# Shaping a nanobody to a DUF3846 protein from Burkholderia pseudomallei

How can one binder cover oily side chains without stranding the polar groups beside them? A DUF3846 domain-containing protein from Burkholderia pseudomallei poses this problem at a site where aromatic and aliphatic residues on strands lie among loops bearing prolines, amides and charges. The structures and outcomes here are all computational predictions, and none has been measured by experiment.

Target sequence, possibly one domain of the protein: MKVYLIDPYARTVSQGELAALNELDLLRSIYALLKCETIEAVRPLNSGVDIMYVDEDGLVGEQQAFFFCRLFPQVIAGRALWIGTTPDGGNCSPEMTLEYVRDHVVWNPSFDPLR

Starting nanobody (VHH): QVQLQESGGGLVQPGGSLRLSCAASGSIGWILIMGWYRQAPGKQRELVAAIFIQGITKYADSVKGRFTISRDNAKNTVYLQMNSLKPEDTAVYYCTAVTDLDDRQYWGQGTQVTVSS

Predicted complex (target, then binder):
Amino acid sequence: MKVYLIDPYARTVSQGELAALNELDLLRSIYALLKCETIEAVRPLNSGVDIMYVDEDGLVGEQQAFFFCRLFPQVIAGRALWIGTTPDGGNCSPEMTLEYVRDHVVWNPSFDPLR
Amino acid sequence: QVQLQESGGGLVQPGGSLRLSCAASGSIGWILIMGWYRQAPGKQRELVAAIFIQGITKYADSVKGRFTISRDNAKNTVYLQMNSLKPEDTAVYYCTAVTDLDDRQYWGQGTQVTVSS
Repeated sequence: MKVYLIDPYARTVSQGELAALNELDLLRSIYALLKCETIEAVRPLNSGVDIMYVDEDGLVGEQQAFFFCRLFPQVIAGRALWIGTTPDGGNCSPEMTLEYVRDHVVWNPSFDPLR
Repeated sequence: QVQLQESGGGLVQPGGSLRLSCAASGSIGWILIMGWYRQAPGKQRELVAAIFIQGITKYADSVKGRFTISRDNAKNTVYLQMNSLKPEDTAVYYCTAVTDLDDRQYWGQGTQVTVSS
């Protein structure tokens, strides 16, 4: 399935591919991409069936990069994964385009209150 | 552009309290992070406290348990309640903010806090 990785360290939104045999393998792949130990799902406005997986404890730590999504007005620390959802609670390719996501991500590196 | 206006500084005895305020105005958009830095003479400027738009707070170790940051999003105002003040807290305190409209960090003019007997 297609996914979009939001990387505030590189300041990129990039398309990637995830192939998983089951839900556990998919979850492990998401943790590996996000480089974190716990995730939560957040639902951006006006984004159809799409969600972002984010680091659940992202703002607790130190030494992090941040981004802001105008469709989900909170500061997010670290990487996020934009992905679609199915009616049964599974994941699929995003409904929205890569450019749609890029247009709503703001990089703000000039202020790091953790340092 | 964003303008930041600090108030509430002054002279206080050790063990005393002060409350700093900072109001943001102008083309604000979303104020993502507001915070306070301080600079004592001959020292580098240091973070004191910050507060994110969602309400999460961060503090320098030297002020934890004594200082409390809060914000009023409707007024675009951040507050710093400073309790149990020490001579080492003597500095110029600067309000700062970042918005979603550009990649700039905005600064106030600073307010003097002096802790002396």

Numbering is sequential along each chain, and residues belong to the nanobody unless assigned to the target. The starting design is the first lead, and each variant is made from and compared with the current lead.

## 1. I33→Y/Q54→L

By the model's reckoning, this variant is a weaker binder than the starting design. In CDR1, I33 packs against the target's F111 and P113, while Q54 in CDR2 hydrogen-bonds to the backbone of target V75. Leucine cannot form that bond and tyrosine adds bulk, but without a reliable pose neither can be singled out.

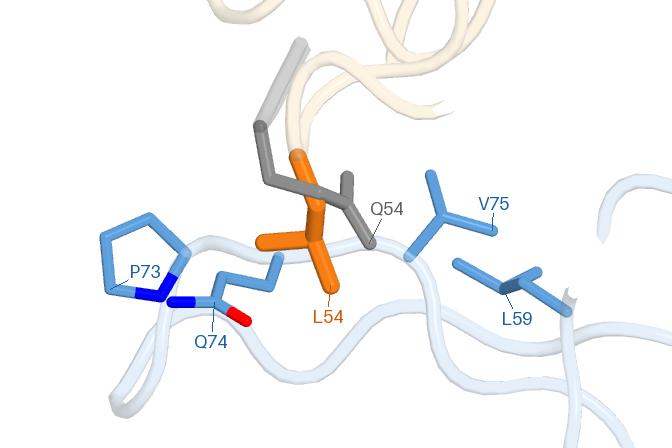
Q54→L, laid onto the earlier pose near target Q74 and V75, with the old side chain gray, the new one orange and target residues blue. Each close-up shows one of several predicted models, with close polar atoms joined by dashes; the text counts only contacts that most of the models share.

## 2. L32→M/I33→L

There is reason to expect that L32→M/I33→L strengthens binding. In CDR1, the long, flexible methionine keeps leucine's contact with target F68 and also reaches target V106. L33 preserves the packing against the target's F111 and P113, and I53 newly meets target F68. Broader nonpolar coverage may explain the gain, and the pair enters the current lead.

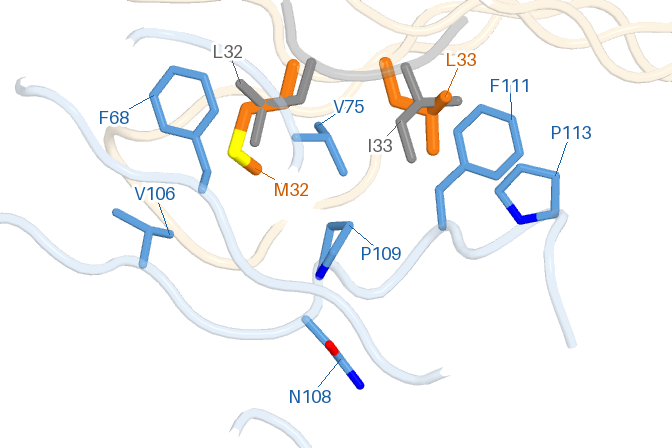
L32→M/I33→L among target F68, V106, F111 and P113.

## 3. L33→Y/F52→W

With these mutations, the target is predicted to find the nanobody a much looser partner. L33 rests on the target's F111 and P113, and F52 in CDR2 on its L59, V75 and L114. Enlarging both may overcrowd the interface, though the variant's placement is uncertain.

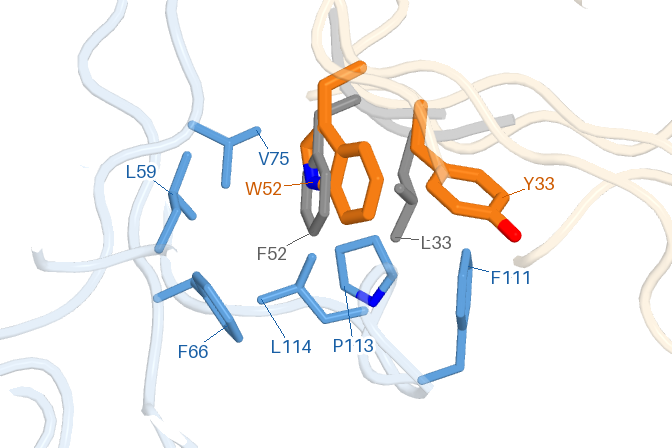
L33→Y/F52→W near target L59, V75, F111 and P113.

## 4. F52→L/D103→T

The model rates this variant about as good a binder as the current lead. L52 keeps target V75 and trades the target's L59 and L114 for its P113. In CDR3, the backbone hydrogen bond from position 103 to target S110 gives way to a glancing touch. K58 shifts its hydrogen bond from the backbone of target L59 to that of target L114. These exchanges may cancel, and neither mutation is kept.

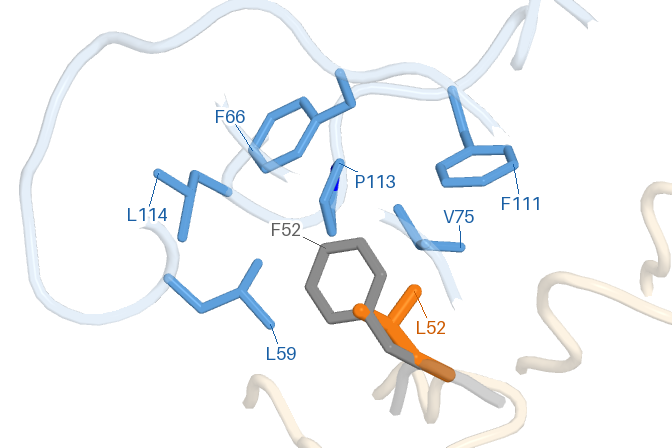
F52→L beside target L59, V75, P113 and L114.

## 5. K58→L

K58→L is expected to make binding much weaker. This CDR2 lysine donates a hydrogen bond to the backbone of target L59. Leucine has neither its reach nor its charged tip, which may be why no convincing complex emerges.

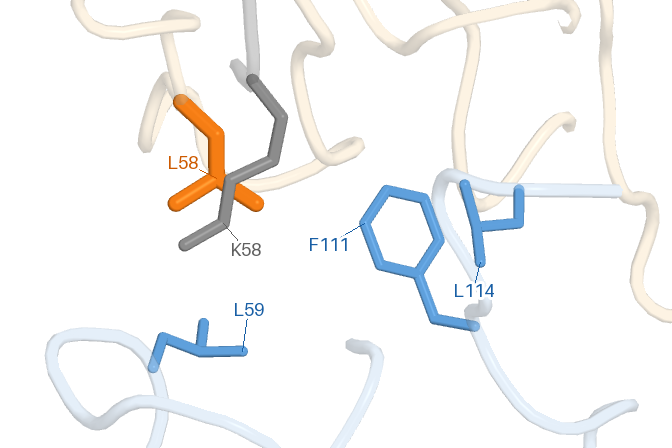
K58→L near target L59 and L114.

## 6. F52→R/D103→T

The target should, by prediction, hold this variant far more loosely, and its pose is unresolved. D103→T also occurs in variant 4, which the model tolerates, so suspicion falls on arginine. It would put a charge where phenylalanine meets the target's nonpolar L59, V75 and L114.

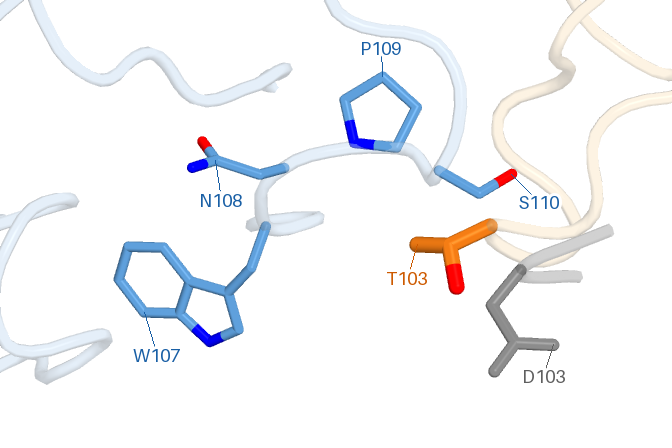
D103→T, laid onto the earlier pose near target N108 and S110.

## 7. K58→W

In the model, the K58→W variant is a far weaker binder than the current lead and has no dependable pose. Tryptophan can donate a hydrogen bond, but its rigid, uncharged ring seems a poor substitute for the flexible lysine that reaches the backbone of target L59.

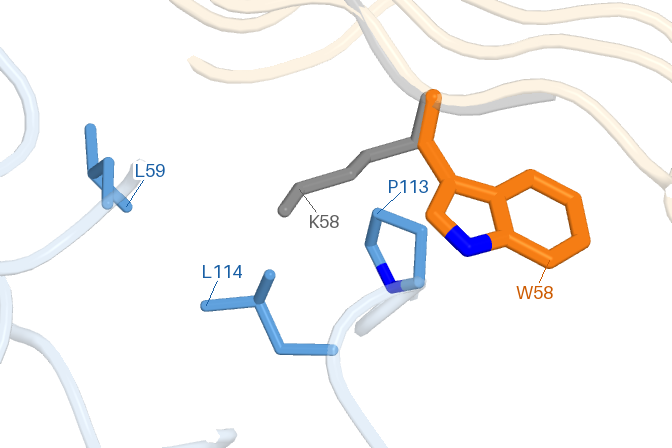
K58→W, laid onto the earlier pose near target L59 and L114.

## 8. F52→Y/D100→P

A large loss of binding is expected from F52→Y/D100→P. In CDR3, D100 touches target F68 and holds target R70 through a salt bridge and a backbone hydrogen bond. Proline removes the charge and constrains the loop, while tyrosine brings a hydroxyl into nonpolar surroundings. Either could account for the unsettled pose.

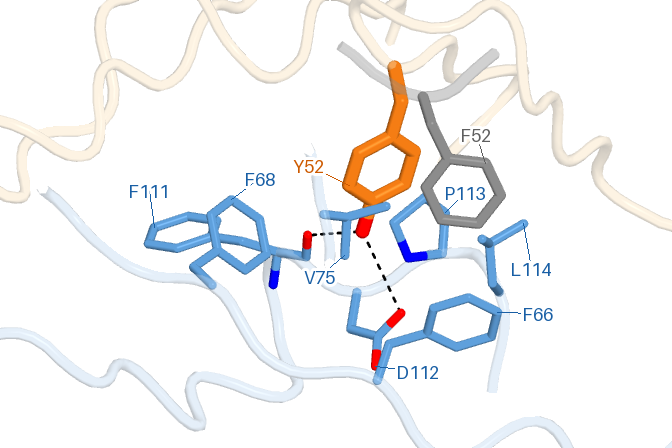
F52→Y near target F66, V75, P113 and L114.

## 9. Q54→E

If Q54→E is introduced, the target is predicted to find a much looser partner. Q54 lies against the target's Q74 and V75 and hydrogen-bonds to the latter's backbone. Glutamate has nearly the same shape but is charged and lacks the amide donor. No firm pose results, so a need for that donor remains an inference.

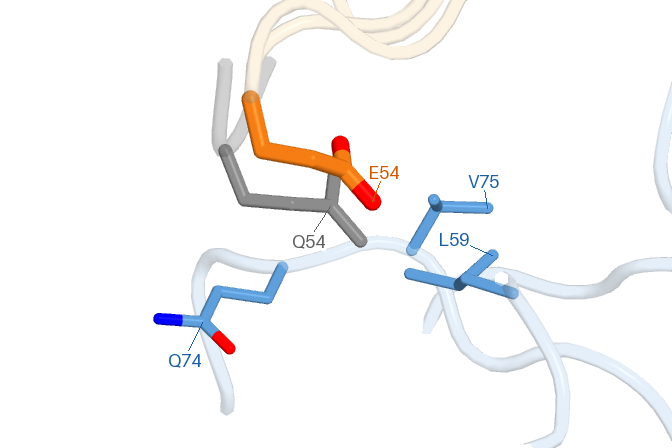
Q54→E beside target Q74 and V75.

## 10. L33→Y/G35→N

This variant is computed to be a weaker binder than the current lead. Y33 keeps target F111 but exchanges the target's P113 for its P109, suggesting that the ring does not fit where leucine sits. In CDR1, G35 only grazes target F111, and asparagine finds no lasting contact.

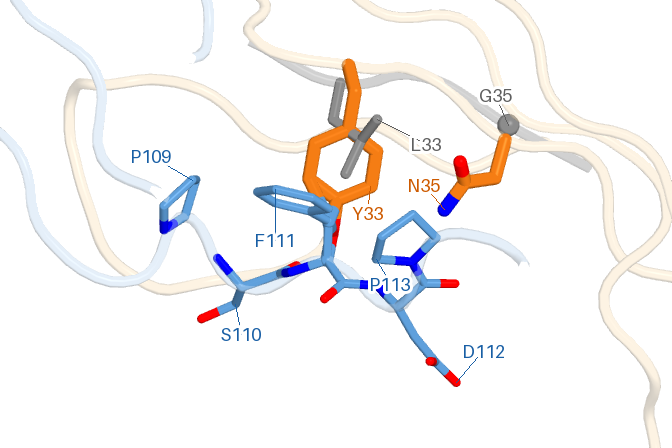
L33→Y/G35→N near target P109, F111 and P113.

## 11. M32→W/D103→L

There is reason to expect much weaker binding from this pair. Tryptophan may be too broad for methionine's place against the target's F68 and V106. Leucine replaces a charged residue whose backbone bonds to target S110. Lacking a trustworthy pose, the model cannot separate these effects.

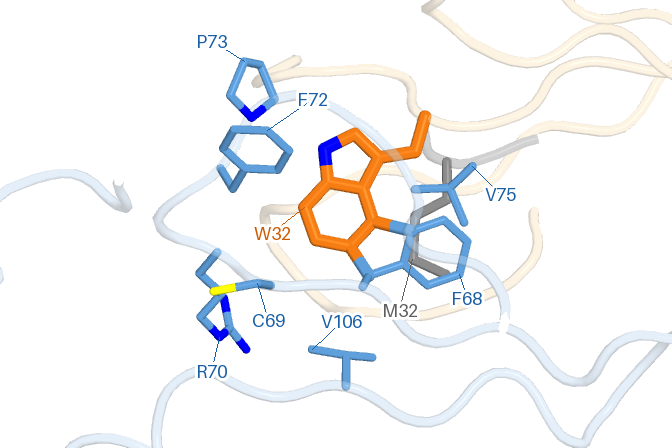
M32→W near target F68, P73 and V106.

## 12. M32→I/I53→S

The target is predicted to grip this variant far less tightly. Isoleucine may not reach target V106 as methionine does, and serine strips away the CDR2 hydrocarbon that covers the target's F68 and Q74. Thinner packing is a plausible cause, although the pose is doubtful.

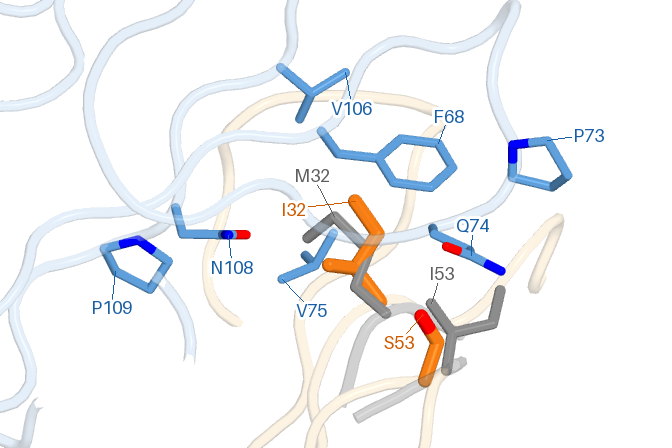
M32→I/I53→S near target F68, Q74 and V106.

## 13. L33→I/F52→A

By the model's estimate, this variant binds far more weakly than the current lead and cannot be placed reliably. Isoleucine already packs at position 33 in the starting design, making alanine the likelier cause. A methyl group would leave a gap against the target's L59, V75 and L114.

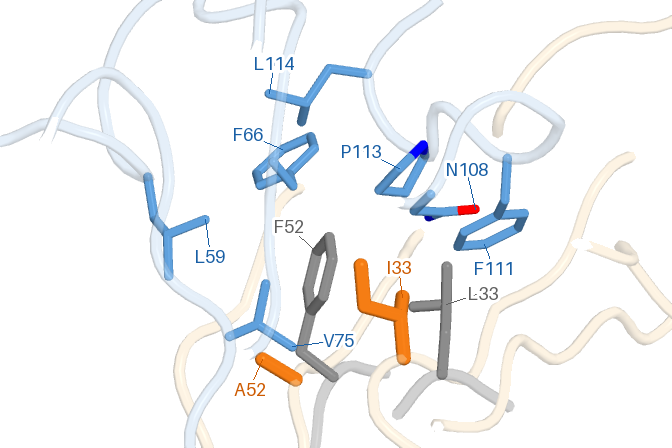
L33→I/F52→A near target L59, V75, P113 and L114.

## 14. M34→F/K58→H

These mutations are expected to weaken binding sharply, and the pose is uncertain. M34 in CDR1 scarcely meets target F111, so its contacts explain little. Histidine, shorter than lysine and mostly neutral, may fail to reach the target's backbone.

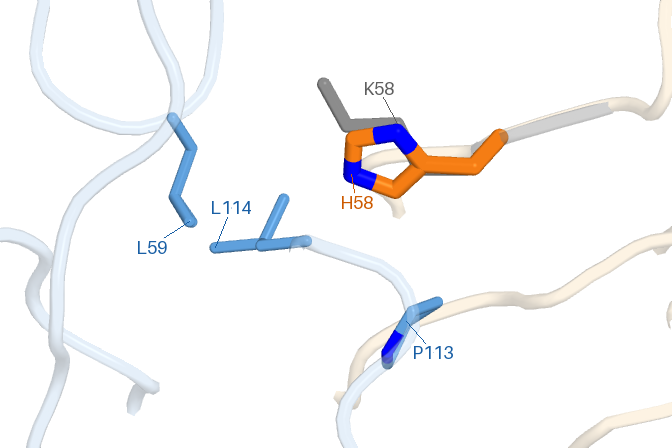
K58→H, laid onto the earlier pose near target L59 and L114.

## 15. M32→L/L33→V

With M32→L/L33→V, the nanobody becomes a looser partner in the model. L32 keeps target F68 but loses target V106, and V33 keeps target F111 but loses target P113. A new contact between A50 and target F111 apparently does not make up for the shorter side chains.

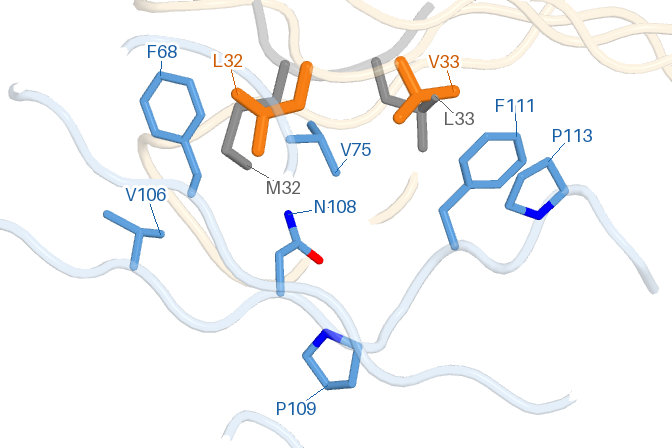
M32→L/L33→V among target F68, V106, F111 and P113.

## 16. W30→L/I56→G

The model makes this variant a much weaker binder than the current lead. W30 in CDR1 covers the target's F68 and P73, and I56 in CDR2 touches its L59. Both mutations remove nonpolar surface, and with no credible pose their shares remain unknown.

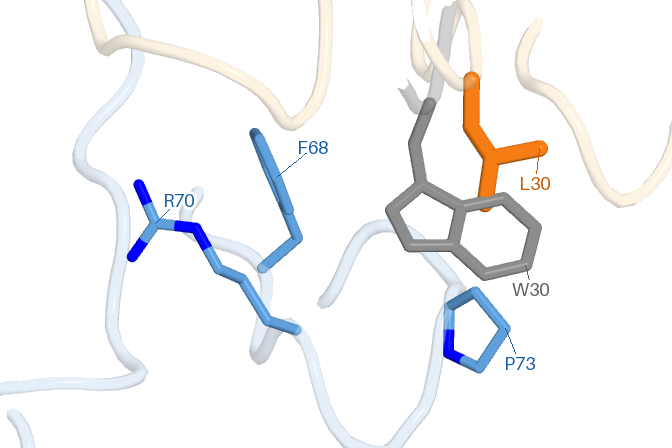
W30→L near target F68, R70 and P73.

## 17. V98→W/Q105→V

V98→W/Q105→V is expected to strengthen binding. In CDR3, V98 touches the target's P109 and F111, whereas tryptophan spans its F66, V75, N108 and P109. V105 keeps glutamine's contact with target F111 and adds target P109. The nanobody's framework W107 also meets target F111, and M32 reaches target V75. The pair appears to fill unused nonpolar space, and both mutations join the current lead.

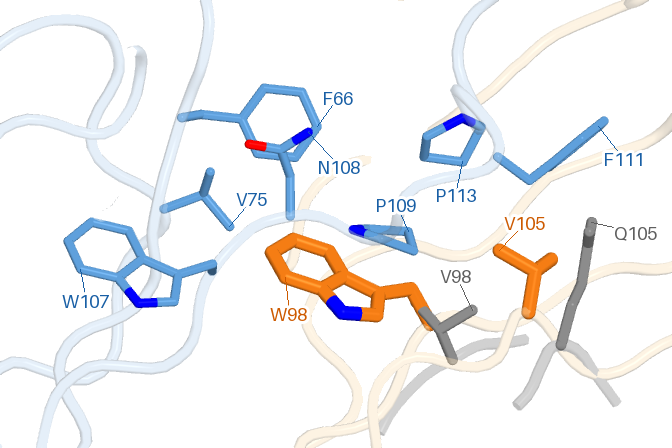
V98→W/Q105→V among target F66, V75, P109 and F111.

## 18. M32→V/F52→L

The target is predicted to find this variant a tighter partner. V32 keeps target F68 but releases target V75, while L52 retains phenylalanine's partners, the target's L59, V75 and L114. V105 gains target P113, yet Y37 and K58 lose hydrogen bonds to the target's backbone and I56 leaves target L59. The contacts do not readily explain the gain, though smaller neighbors may accommodate W98 better. Both mutations are carried forward.

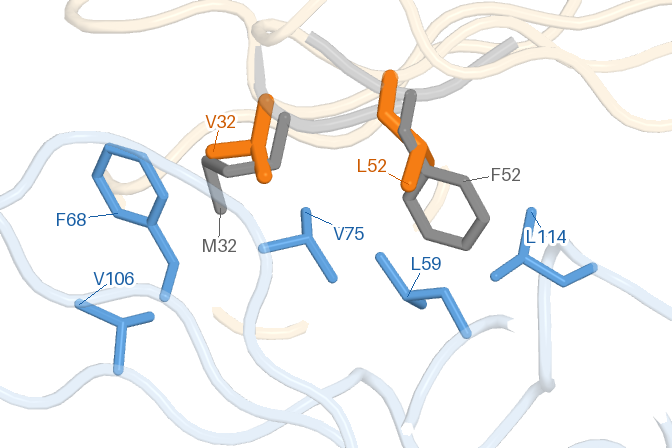
M32→V/F52→L near target L59, F68, V75 and L114.

## 19. L33→I

By the model's reckoning, the L33→I variant is a stronger binder than the current lead. Isoleucine keeps leucine's contacts with the target's P113 and L114 and adds its F66 and V75, while W98 gains target V106. Moving the branch point changes shape without changing size, which seems to suit the repacked interface. The mutation is kept, restoring the starting residue.

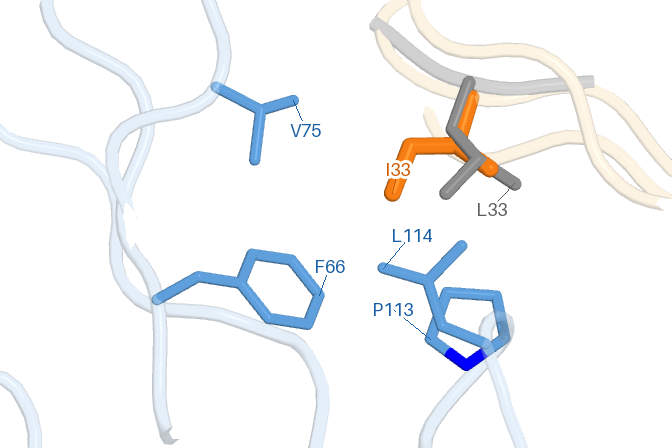
L33→I among target F66, V75, P113 and L114.

## What the predictions favor

Variant 19 is the best design overall, with a confidently modeled interface and far stronger predicted binding than the start. Its net mutations are L32→V/F52→L/V98→W/Q105→V.

Final sequence: QVQLQESGGGLVQPGGSLRLSCAASGSIGWIVIMGWYRQAPGKQRELVAAILIQGITKYADSVKGRFTISRDNAKNTVYLQMNSLKPEDTAVYYCTAWTDLDDRVYWGQGTQVTVSS

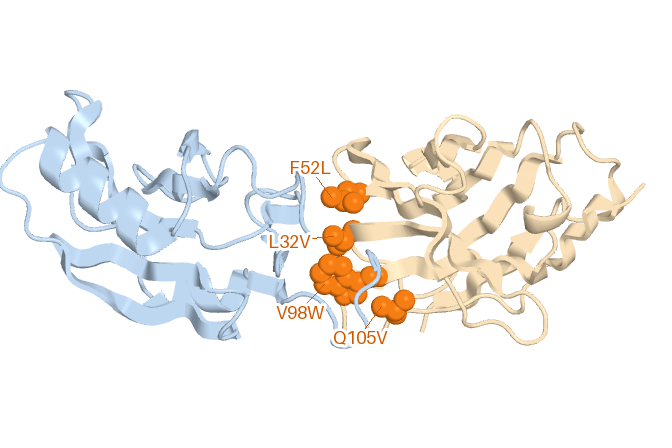
The final complex, with the target pale blue, the nanobody pale orange and side chains that differ from the start as orange spheres.

The predictions favor a closely fitted nonpolar center. W98 spreads over the target's F66, F68, V106 and P109, with medium or small aliphatic residues around it: V32 on target F68, I33 and L52 on the target's V75 and L114, and V105 on its P109, F111 and P113. W30 and I53 add cover for target F68, and framework Y37, R45 and W107 meet target F111. The preferred shapes at positions 32, 33 and 52 appear to depend on their neighbors.

At the rim, the model favors Q54 as an amide partner for the backbone of target V75. It also favors a long, charged K58, which ends up bonding to target Q63 and lying against target L114. D100 keeps its salt bridge to target R70, although it is never mutated alone.

The clearest changes to avoid are glutamate at 54 and leucine or tryptophan at 58. Paired mutations also caution against tyrosine at 33, tryptophan at 32, a tiny, charged or enlarged side chain at 52, and trimming the residues that cover target F68.